# Changing a minibinder against a bacterial anti-sigma factor antagonist

The starting design is a 74-residue minibinder that lays two helices and a loop against a bacterial anti-sigma factor antagonist. All structures and binding outcomes here are computed predictions; none comes from an assay.

Target sequence: MEFTDRTEQGVTVVLAKGQRLDAAAAPRLKAHMVDLIQAGGQRFVLNLEQVDFMDSSGLASLMSSMKTLGGRGEMAVCCLGEKVRKLFAITRLDRGVFRIFETEAEAVSTLAAGPRTG

Starting binder: SEAQVDEMADEILKLVLQAKADPKIKADVAEYFELMRKRAAGGPEERRRINRQLEVLLRRLRRRVLRQLARQAQ

Structure prediction before any mutation:
């Protein structure tokens, strides 16, 4: 699995290119996110539209990326397929742990507005 | 009960995001994800067994997270 990125309205959009975010892909996601954070990225949207499988390593990598941002920025996910959405529900990650958007455009416009009122 | 397990999980996962990195917390979180996946795939008897395991795990994880947060507050 590969990861690509681009900047839209000051938001870094990361696309997961592949079907499986698993133990093989998880270190690559974390390394990609660390590189972008070190380059100054503060607002991230992870687009999961191509992903239809995630295991505990993939989930742990997402949480690790959020913890690395800490209070310096934020990360949202978007475009969850049915299987990944069910996995988030099963693990309770959709209960206020991640900001989840239906579309990339919605995620980008929300994060581009910055903090509420800003 | 399964509802009580889920309520504990919701609270604890948010606390985990506030705690600095710790190997034991990381291991407990990974085990949590594995157990929750297995619970979703299991029949009624296995779900009951896994919920008992989750109660033990989540109590341990909460203790570890709260200890870590207390150290951070010093």
């Amino acid at each position: 699995m590969e990861f690509t990125d681009r900047t839209e309205q000051g938001v870094t959009v990361v696309l997961a290119k592949g079907q499986r975010l698993d133990a093989a892909a998880a270190p690559r996601l974390k390394a990609h996110m660390v590189d972008l954070i070190q380059a100054g990225g503060q607002r991230f949207v992870l687009n999961l539209e191509q992903v239809d499988f995630m295991d505990s390593s993939g989930l742990a990598s997402l949480m690790s990326s959020m913890k690395t941002l800490g209070g310096r920025g934020e990360m949202a996910v978007c475009c969850l397929g049915e299987k990944v959405r069910k996995l988030f529900a099963i693990t309770r990650l959709d209960r206020g742990v991640f900001r989840i958007f239906e579309t990339e455009a919605e995620a980008v416009s929300t994060l581009a507005a910055g903090p509420r009122t800003g | 009960s399964e509802a009580q397990v889920d309520e504990m999980a919701d609270e604890i996962l948010k606390l985990v995001l506030q705690a600095k990195a710790d190997p034991k917390i990381k291991a407990d979180v990974a085990e949590y994800f594995e157990l929750m996946r297995k619970r979703a795939a299991g029949g009624p008897e296995e779900r009951r067994r896994i919920n008992r395991q989750l109660e033990v795990l989540l109590r341990r994880l909460r203790r570890r997270v709260l200890r870590q947060l207390a150290r951070q507050a010093q």

On binder helix 1, D6 forms a salt bridge with target R92, and D10 with both R92 and R95. Binder L13 rests on target V97, K14 on G96, and L17 on M63, M66 and V97. In the binder's loop, A19 makes a backbone hydrogen bond to target K67.

On binder helix 2, F33 sits among target S56, L59, M63, T91 and L93. Binder Y32 hydrogen-bonds to the backbone of target T91, and binder E34 to target S56. Binder M36, R37 and A40 cover target L87, I90, T91 and R92. Below, residues belong to the binder unless marked as the target's.

## Mutant 1: E34→D and R37→V

The E34→D, R37→V mutant is predicted to bind better than the starting design. D34 keeps the hydrogen bond to target S56. R37 lay against target L87, whereas V37 only grazes target L87, I90 and T91, and F33 gains target A60. Shorter side chains may let helix 2 settle better, though their effects cannot be separated. Both changes carry forward into the running best.

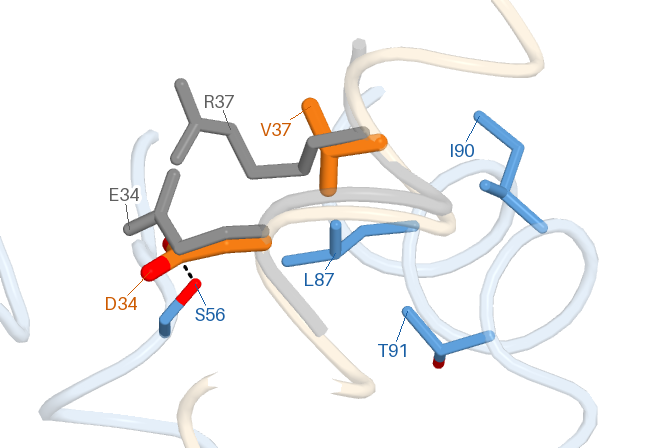
R37→V and E34→D beside target S56, L87, I90 and T91, with old side chains gray, new ones orange and target residues blue. Dashes in these pictures mark polar contacts in a single prediction; only those that persist from model to model count as bonds in the text.

## Mutant 2: A19→G and K20→M

The prediction is that A19→G with K20→M weakens binding. K20 hardly reached target K67, while M20 lies across target A60, M63, S64 and K67. However, positions 19 and 16 both lose their backbone hydrogen bonds to target K67. Glycine may loosen the loop at a cost the new packing cannot repay. Neither change is kept.

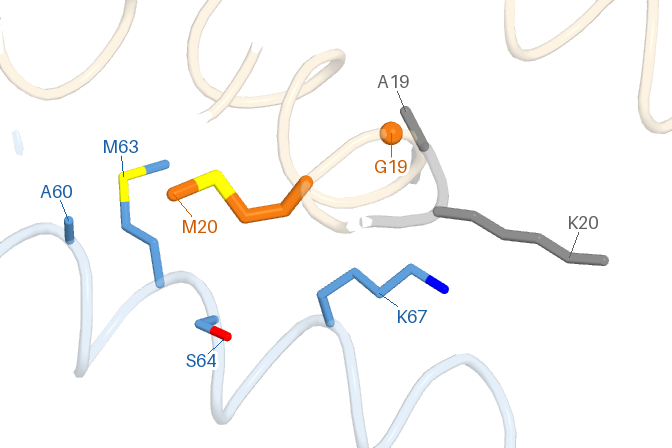
K20→M and A19→G near target A60, M63, S64 and K67, with the old binder laid onto the new pose.

## Mutant 3: L17→W and M36→I

Think of L17→W with M36→I as a large downgrade to predicted binding. W17 keeps target M63 and M66 and adds V97 and F98, but L13 loses target V97, and I36 gives up methionine's contact with target R92. The bulky indole may be displacing its neighbour. The running best stands.

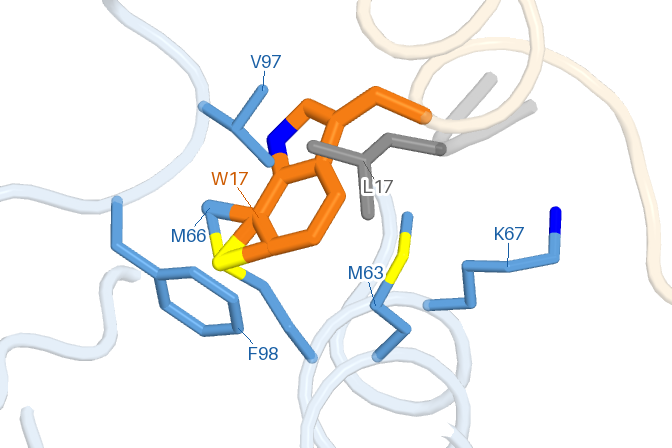
L17→W among target M63, M66, K67, V97 and F98.

## Mutant 4: L17→R and A40→H

The L17→R, A40→H mutant is modelled to bind about as well as the running best. R17 leaves target M63, keeps target M66 and hydrogen-bonds to the backbone of target G96 and V97. Lost packing and the like charge of nearby target R116 may offset those bonds. H40 rests on target I90, as alanine did. Neither change carries forward.

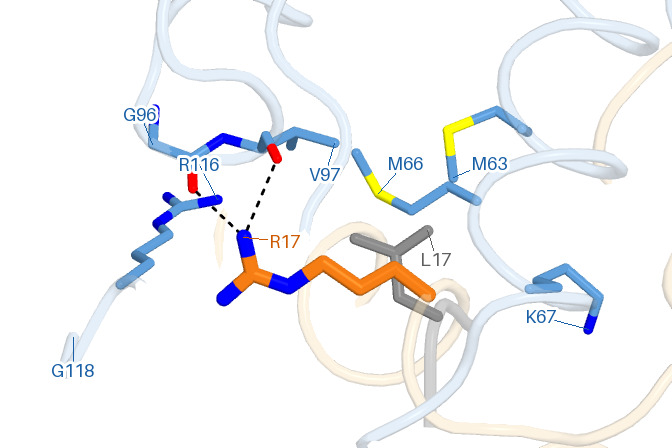
L17→R near target M63, M66, G96, V97 and R116.

## Mutant 5: L13→V and Y32→M

L13→V with Y32→M is expected to weaken binding. V13 still reaches target V97, but M32 loses tyrosine's packing and hydrogen bond at target T91, a plausible cost of removing the ring and hydroxyl. D10 also lets go of target R95, and K14 of target G96, although K26 gains target A60. Both changes are dropped.

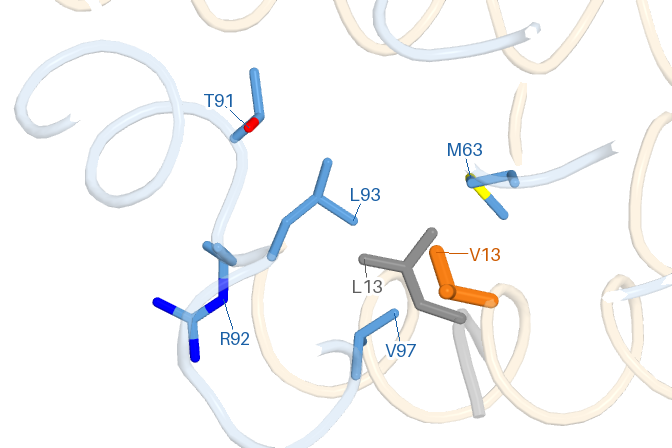
L13→V among target M63, T91, R92, L93 and V97.

## Mutant 6: L13→I and D34→H

Read L13→I with D34→H as a downgrade to computed binding. I13 touches target M63 as well as V97, but H34 loses the hydrogen bond to target S56, and F33 slips off target A60. The losses along helix 2 may outweigh the added packing. The running best stays.

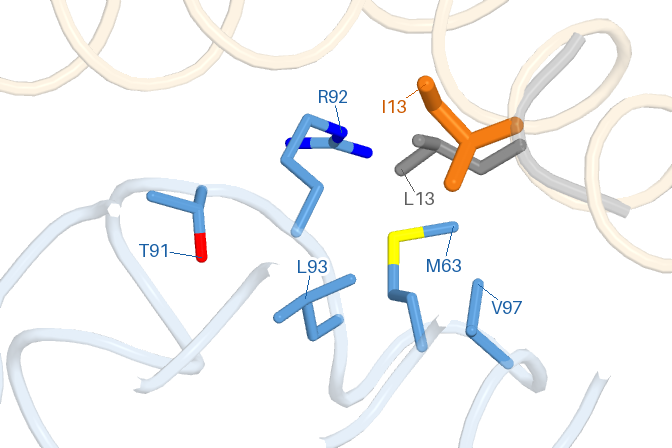
L13→I among target M63, T91, R92, L93 and V97.

## Mutant 7: D10→E and L13→F

The D10→E, L13→F mutant is predicted to bind far worse than the running best. E10 keeps the salt bridge to target R92 but loses the one to target R95. F13 spreads from target V97 onto M63 and L93. Aspartate's length may suit bridging both arginines, or the ring may crowd the interface. Neither change is kept.

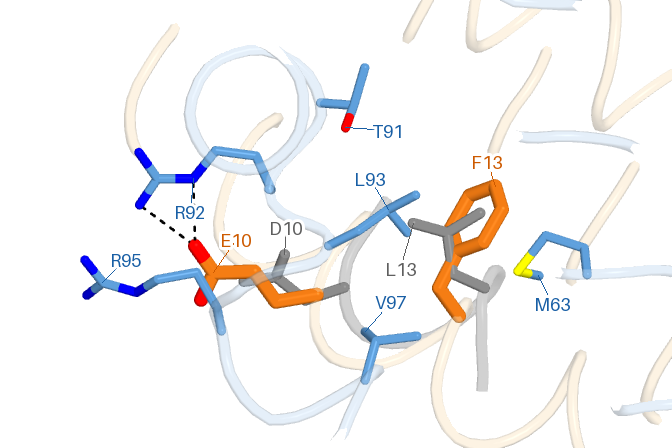
D10→E and L13→F with target M63, T91, R92, L93, R95 and V97.

## Mutant 8: D10→Q and F33→W

The expectation is that D10→Q with F33→W greatly weakens binding. Neutral Q10 still touches target R92 and R95 but forms neither salt bridge, and W33 loses target L93. D34's bond to target S56 and M36's contact with target R92 also go, while R39 approaches that like-charged arginine. Lost charge pairing and an oversized ring could both contribute. The pair is dropped.

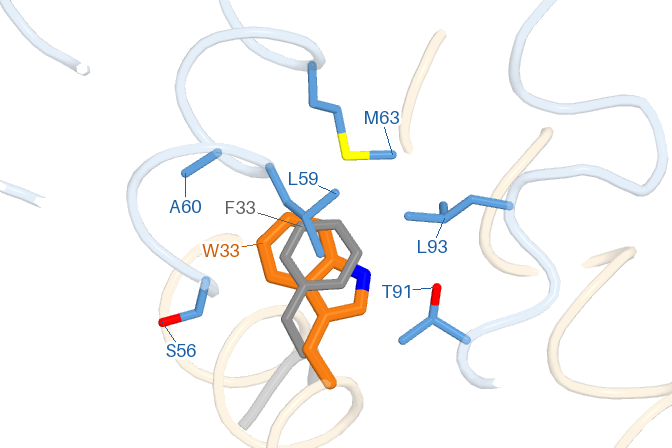
F33→W among target S56, L59, A60, M63, T91 and L93.

## Mutant 9: A21→P and D34→E

Think of A21→P with D34→E as roughly neutral for predicted binding. Proline, like alanine, only brushes target K67. E34 trades the hydrogen bond to target S56 for a glancing contact, which suggests that this bond is not essential. The running best is unchanged.

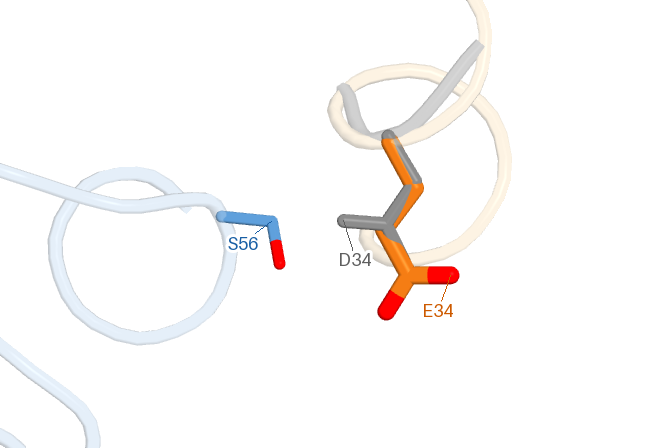
D34→E beside target S56.

## Mutant 10: K20→Q and F33→Y

The K20→Q, F33→Y mutant is computed to be about as good a binder as the running best. Q20 skims target K67, as lysine did. Y33 holds target S56, L59, T91 and L93 but loses A60 and M63. Keeping a ring of the same size may preserve enough of the fit. Neither change is adopted.

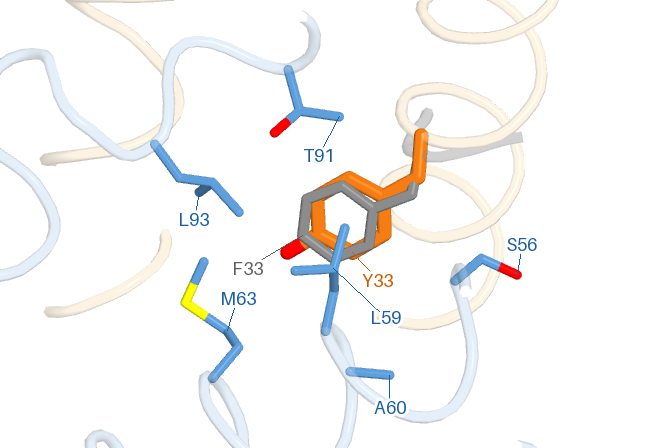
F33→Y among target S56, L59, A60, M63, T91 and L93.

## Mutant 11: D10→W and Y32→L

D10→W with Y32→L is predicted to weaken binding sharply. W10 replaces the salt bridges with a hydrogen bond to the backbone of target R95, and L32 loses tyrosine's hold on target T91. L13 shifts from target V97 to M63, K14 leaves target G96, and M36 leaves target R92. Removing polar anchors from both helices probably unsettles their neighbours. Both changes are discarded.

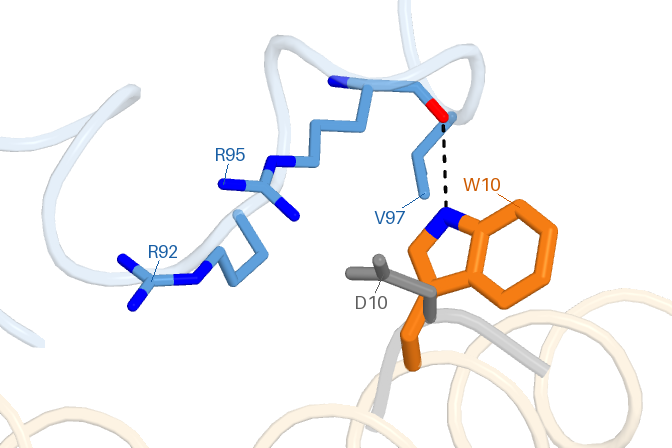
D10→W near target R92, R95 and V97.

## Mutant 12: A19→T and M36→R

Take A19→T with M36→R as about neutral for modelled binding. T19 still hydrogen-bonds to target K67, though V16 no longer does. R36 keeps methionine's packing on target I90, T91 and R92 and adds a bond to the backbone of target I90, perhaps offset by repulsion from target R92. That arginine now packs against L13 instead of D10. The running best stands.

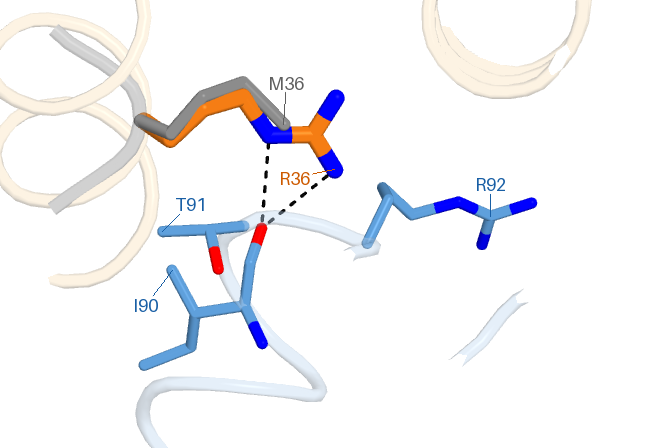
M36→R beside target I90, T91 and R92.

## Mutant 13: Y32→H and A40→V

The Y32→H, A40→V mutant is predicted to be a far worse binder than the running best. H32 loses target T91, probably because it cannot match tyrosine's reach, while V40 stays on target I90. V16's bond to target K67 and F33's contact with target A60 disappear, although L13 gains target M63. Neither change is kept.

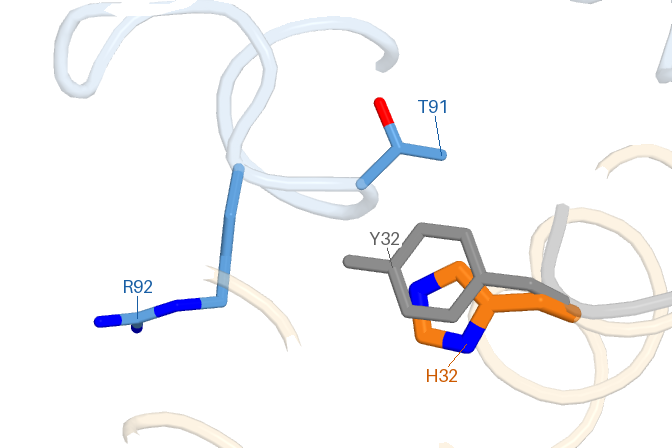
Y32→H near target T91 and R92.

## Mutant 14: E11→R and M36→R

The prediction is that E11→R with M36→R greatly weakens binding. The binder sits differently, with position 36 leaving target I90, T91 and R92 to hydrogen-bond to target S56 and S57 and touch target A60. M36→R was tolerated in mutant 12, which points to E11→R or the combination. Position 11 has no lasting target contact either way, so contacts do not explain the shift. The pair is dropped.

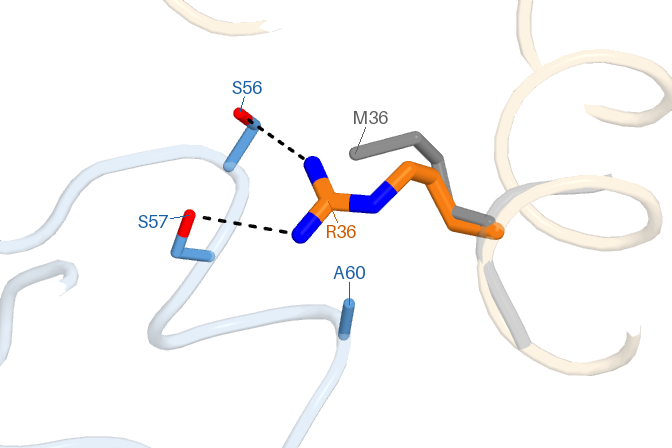
M36→R near target S56, S57 and A60, with the old binder laid onto the new pose.

## Mutant 15: A30→H and D34→E

Think of A30→H with D34→E as an upgrade to predicted binding. A30 scarcely met target S56, whereas H30 lies against it and hydrogen-bonds to target S57. E34 holds target S56 through a backbone hydrogen bond, and D10 loses packing on target R92. Histidine's reach and polarity plausibly suit these serines, especially as D34→E brought no gain in mutant 9, but neither change is tested alone. Both enter the running best.

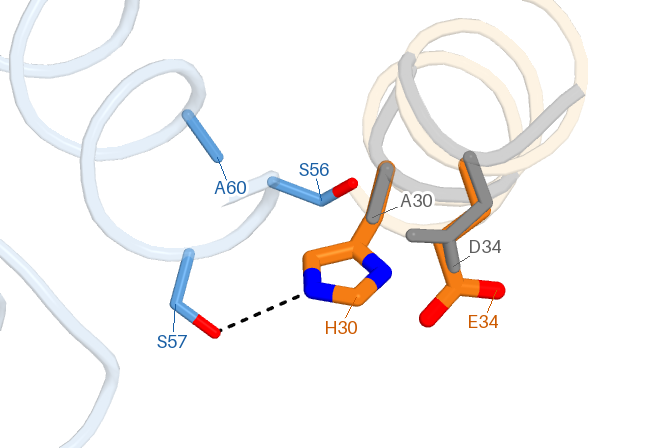
A30→H and D34→E beside target S56, S57 and A60.

## Mutant 16: L17→V and K20→T

The L17→V, K20→T mutant is expected to bind about as well as the new running best. V17 keeps leucine's contacts with target M63 and M66, so a smaller aliphatic group appears sufficient. T20 turns a faint contact with target K67 into a backbone hydrogen bond, without a net gain. Neither change carries forward.

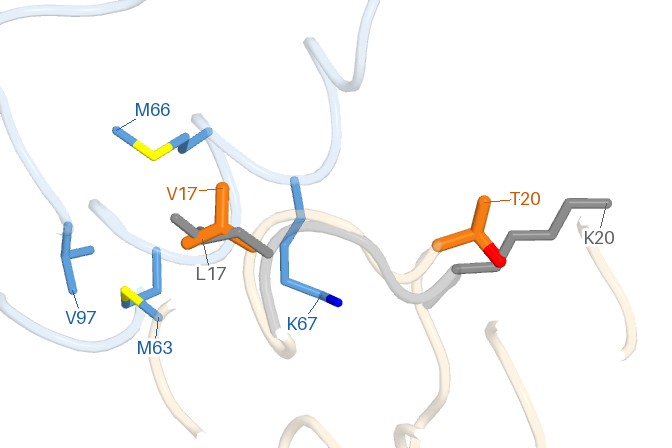
L17→V and K20→T near target M63, M66, K67 and V97.

## Mutant 17: A3→E and K14→A

A3→E with K14→A is predicted to leave binding about unchanged. Position 3 has no stable target contact before or after. A14 loses lysine's packing on target G96 and its bond to the backbone of target R95, and E34 loses its bond to target S56. These contacts seem to contribute little. The running best stays.

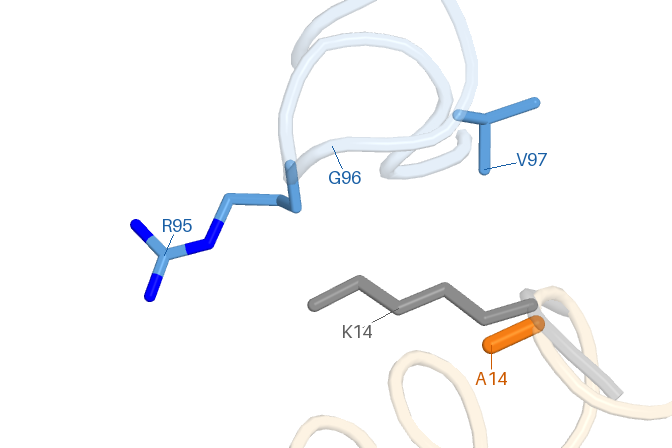
K14→A beside target R95, G96 and V97.

## The final design and what the target wants

The best design overall is mutant 15, predicted to bind far better than the start, with a confidently modelled interface. Because position 34 returns to glutamate, it differs from the start only by A30→H and R37→V.

Final binder: SEAQVDEMADEILKLVLQAKADPKIKADVHEYFELMVKRAAGGPEERRRINRQLEVLLRRLRRRVLRQLARQAQ

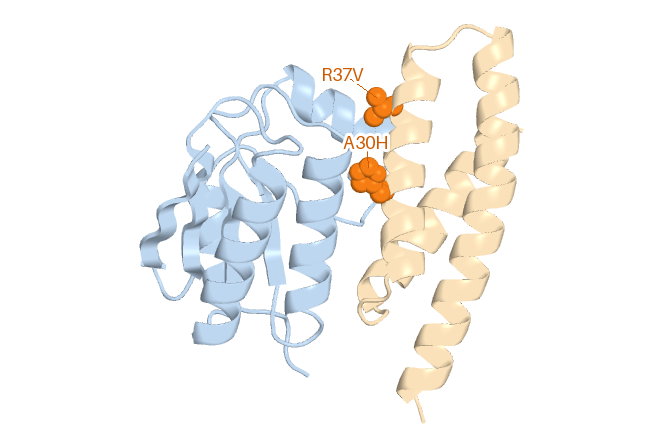
The final complex, with the target pale blue, the binder pale orange, and the side chains from A30→H and R37→V as orange spheres.

Every mutant pairs two changes, so preferences at single positions are inferences. The predictions favor a hydrophobic centre: phenylalanine or tyrosine at 33 against target L59, T91 and L93, leucine at 13 on target V97, and a modest aliphatic group at 17 on target M63 and M66, though arginine is tolerated there.

Around that centre they favor polar anchors: aspartate at 10 for target R92 and R95, tyrosine at 32 for the backbone of target T91, and a loop that hydrogen-bonds to target K67. Histidine at 30 and an acid at 34 suit the target's S56 and S57 edge, alongside a small valine at 37 and a long side chain at 36.

The predictions argue against replacing D10 or Y32, putting glycine at 19, combining arginines at 11 and 36, and adding bulk with phenylalanine at 13 or tryptophan at 17 or 33. Extra contacts tend to bring no predicted benefit when they come at the expense of the existing anchors.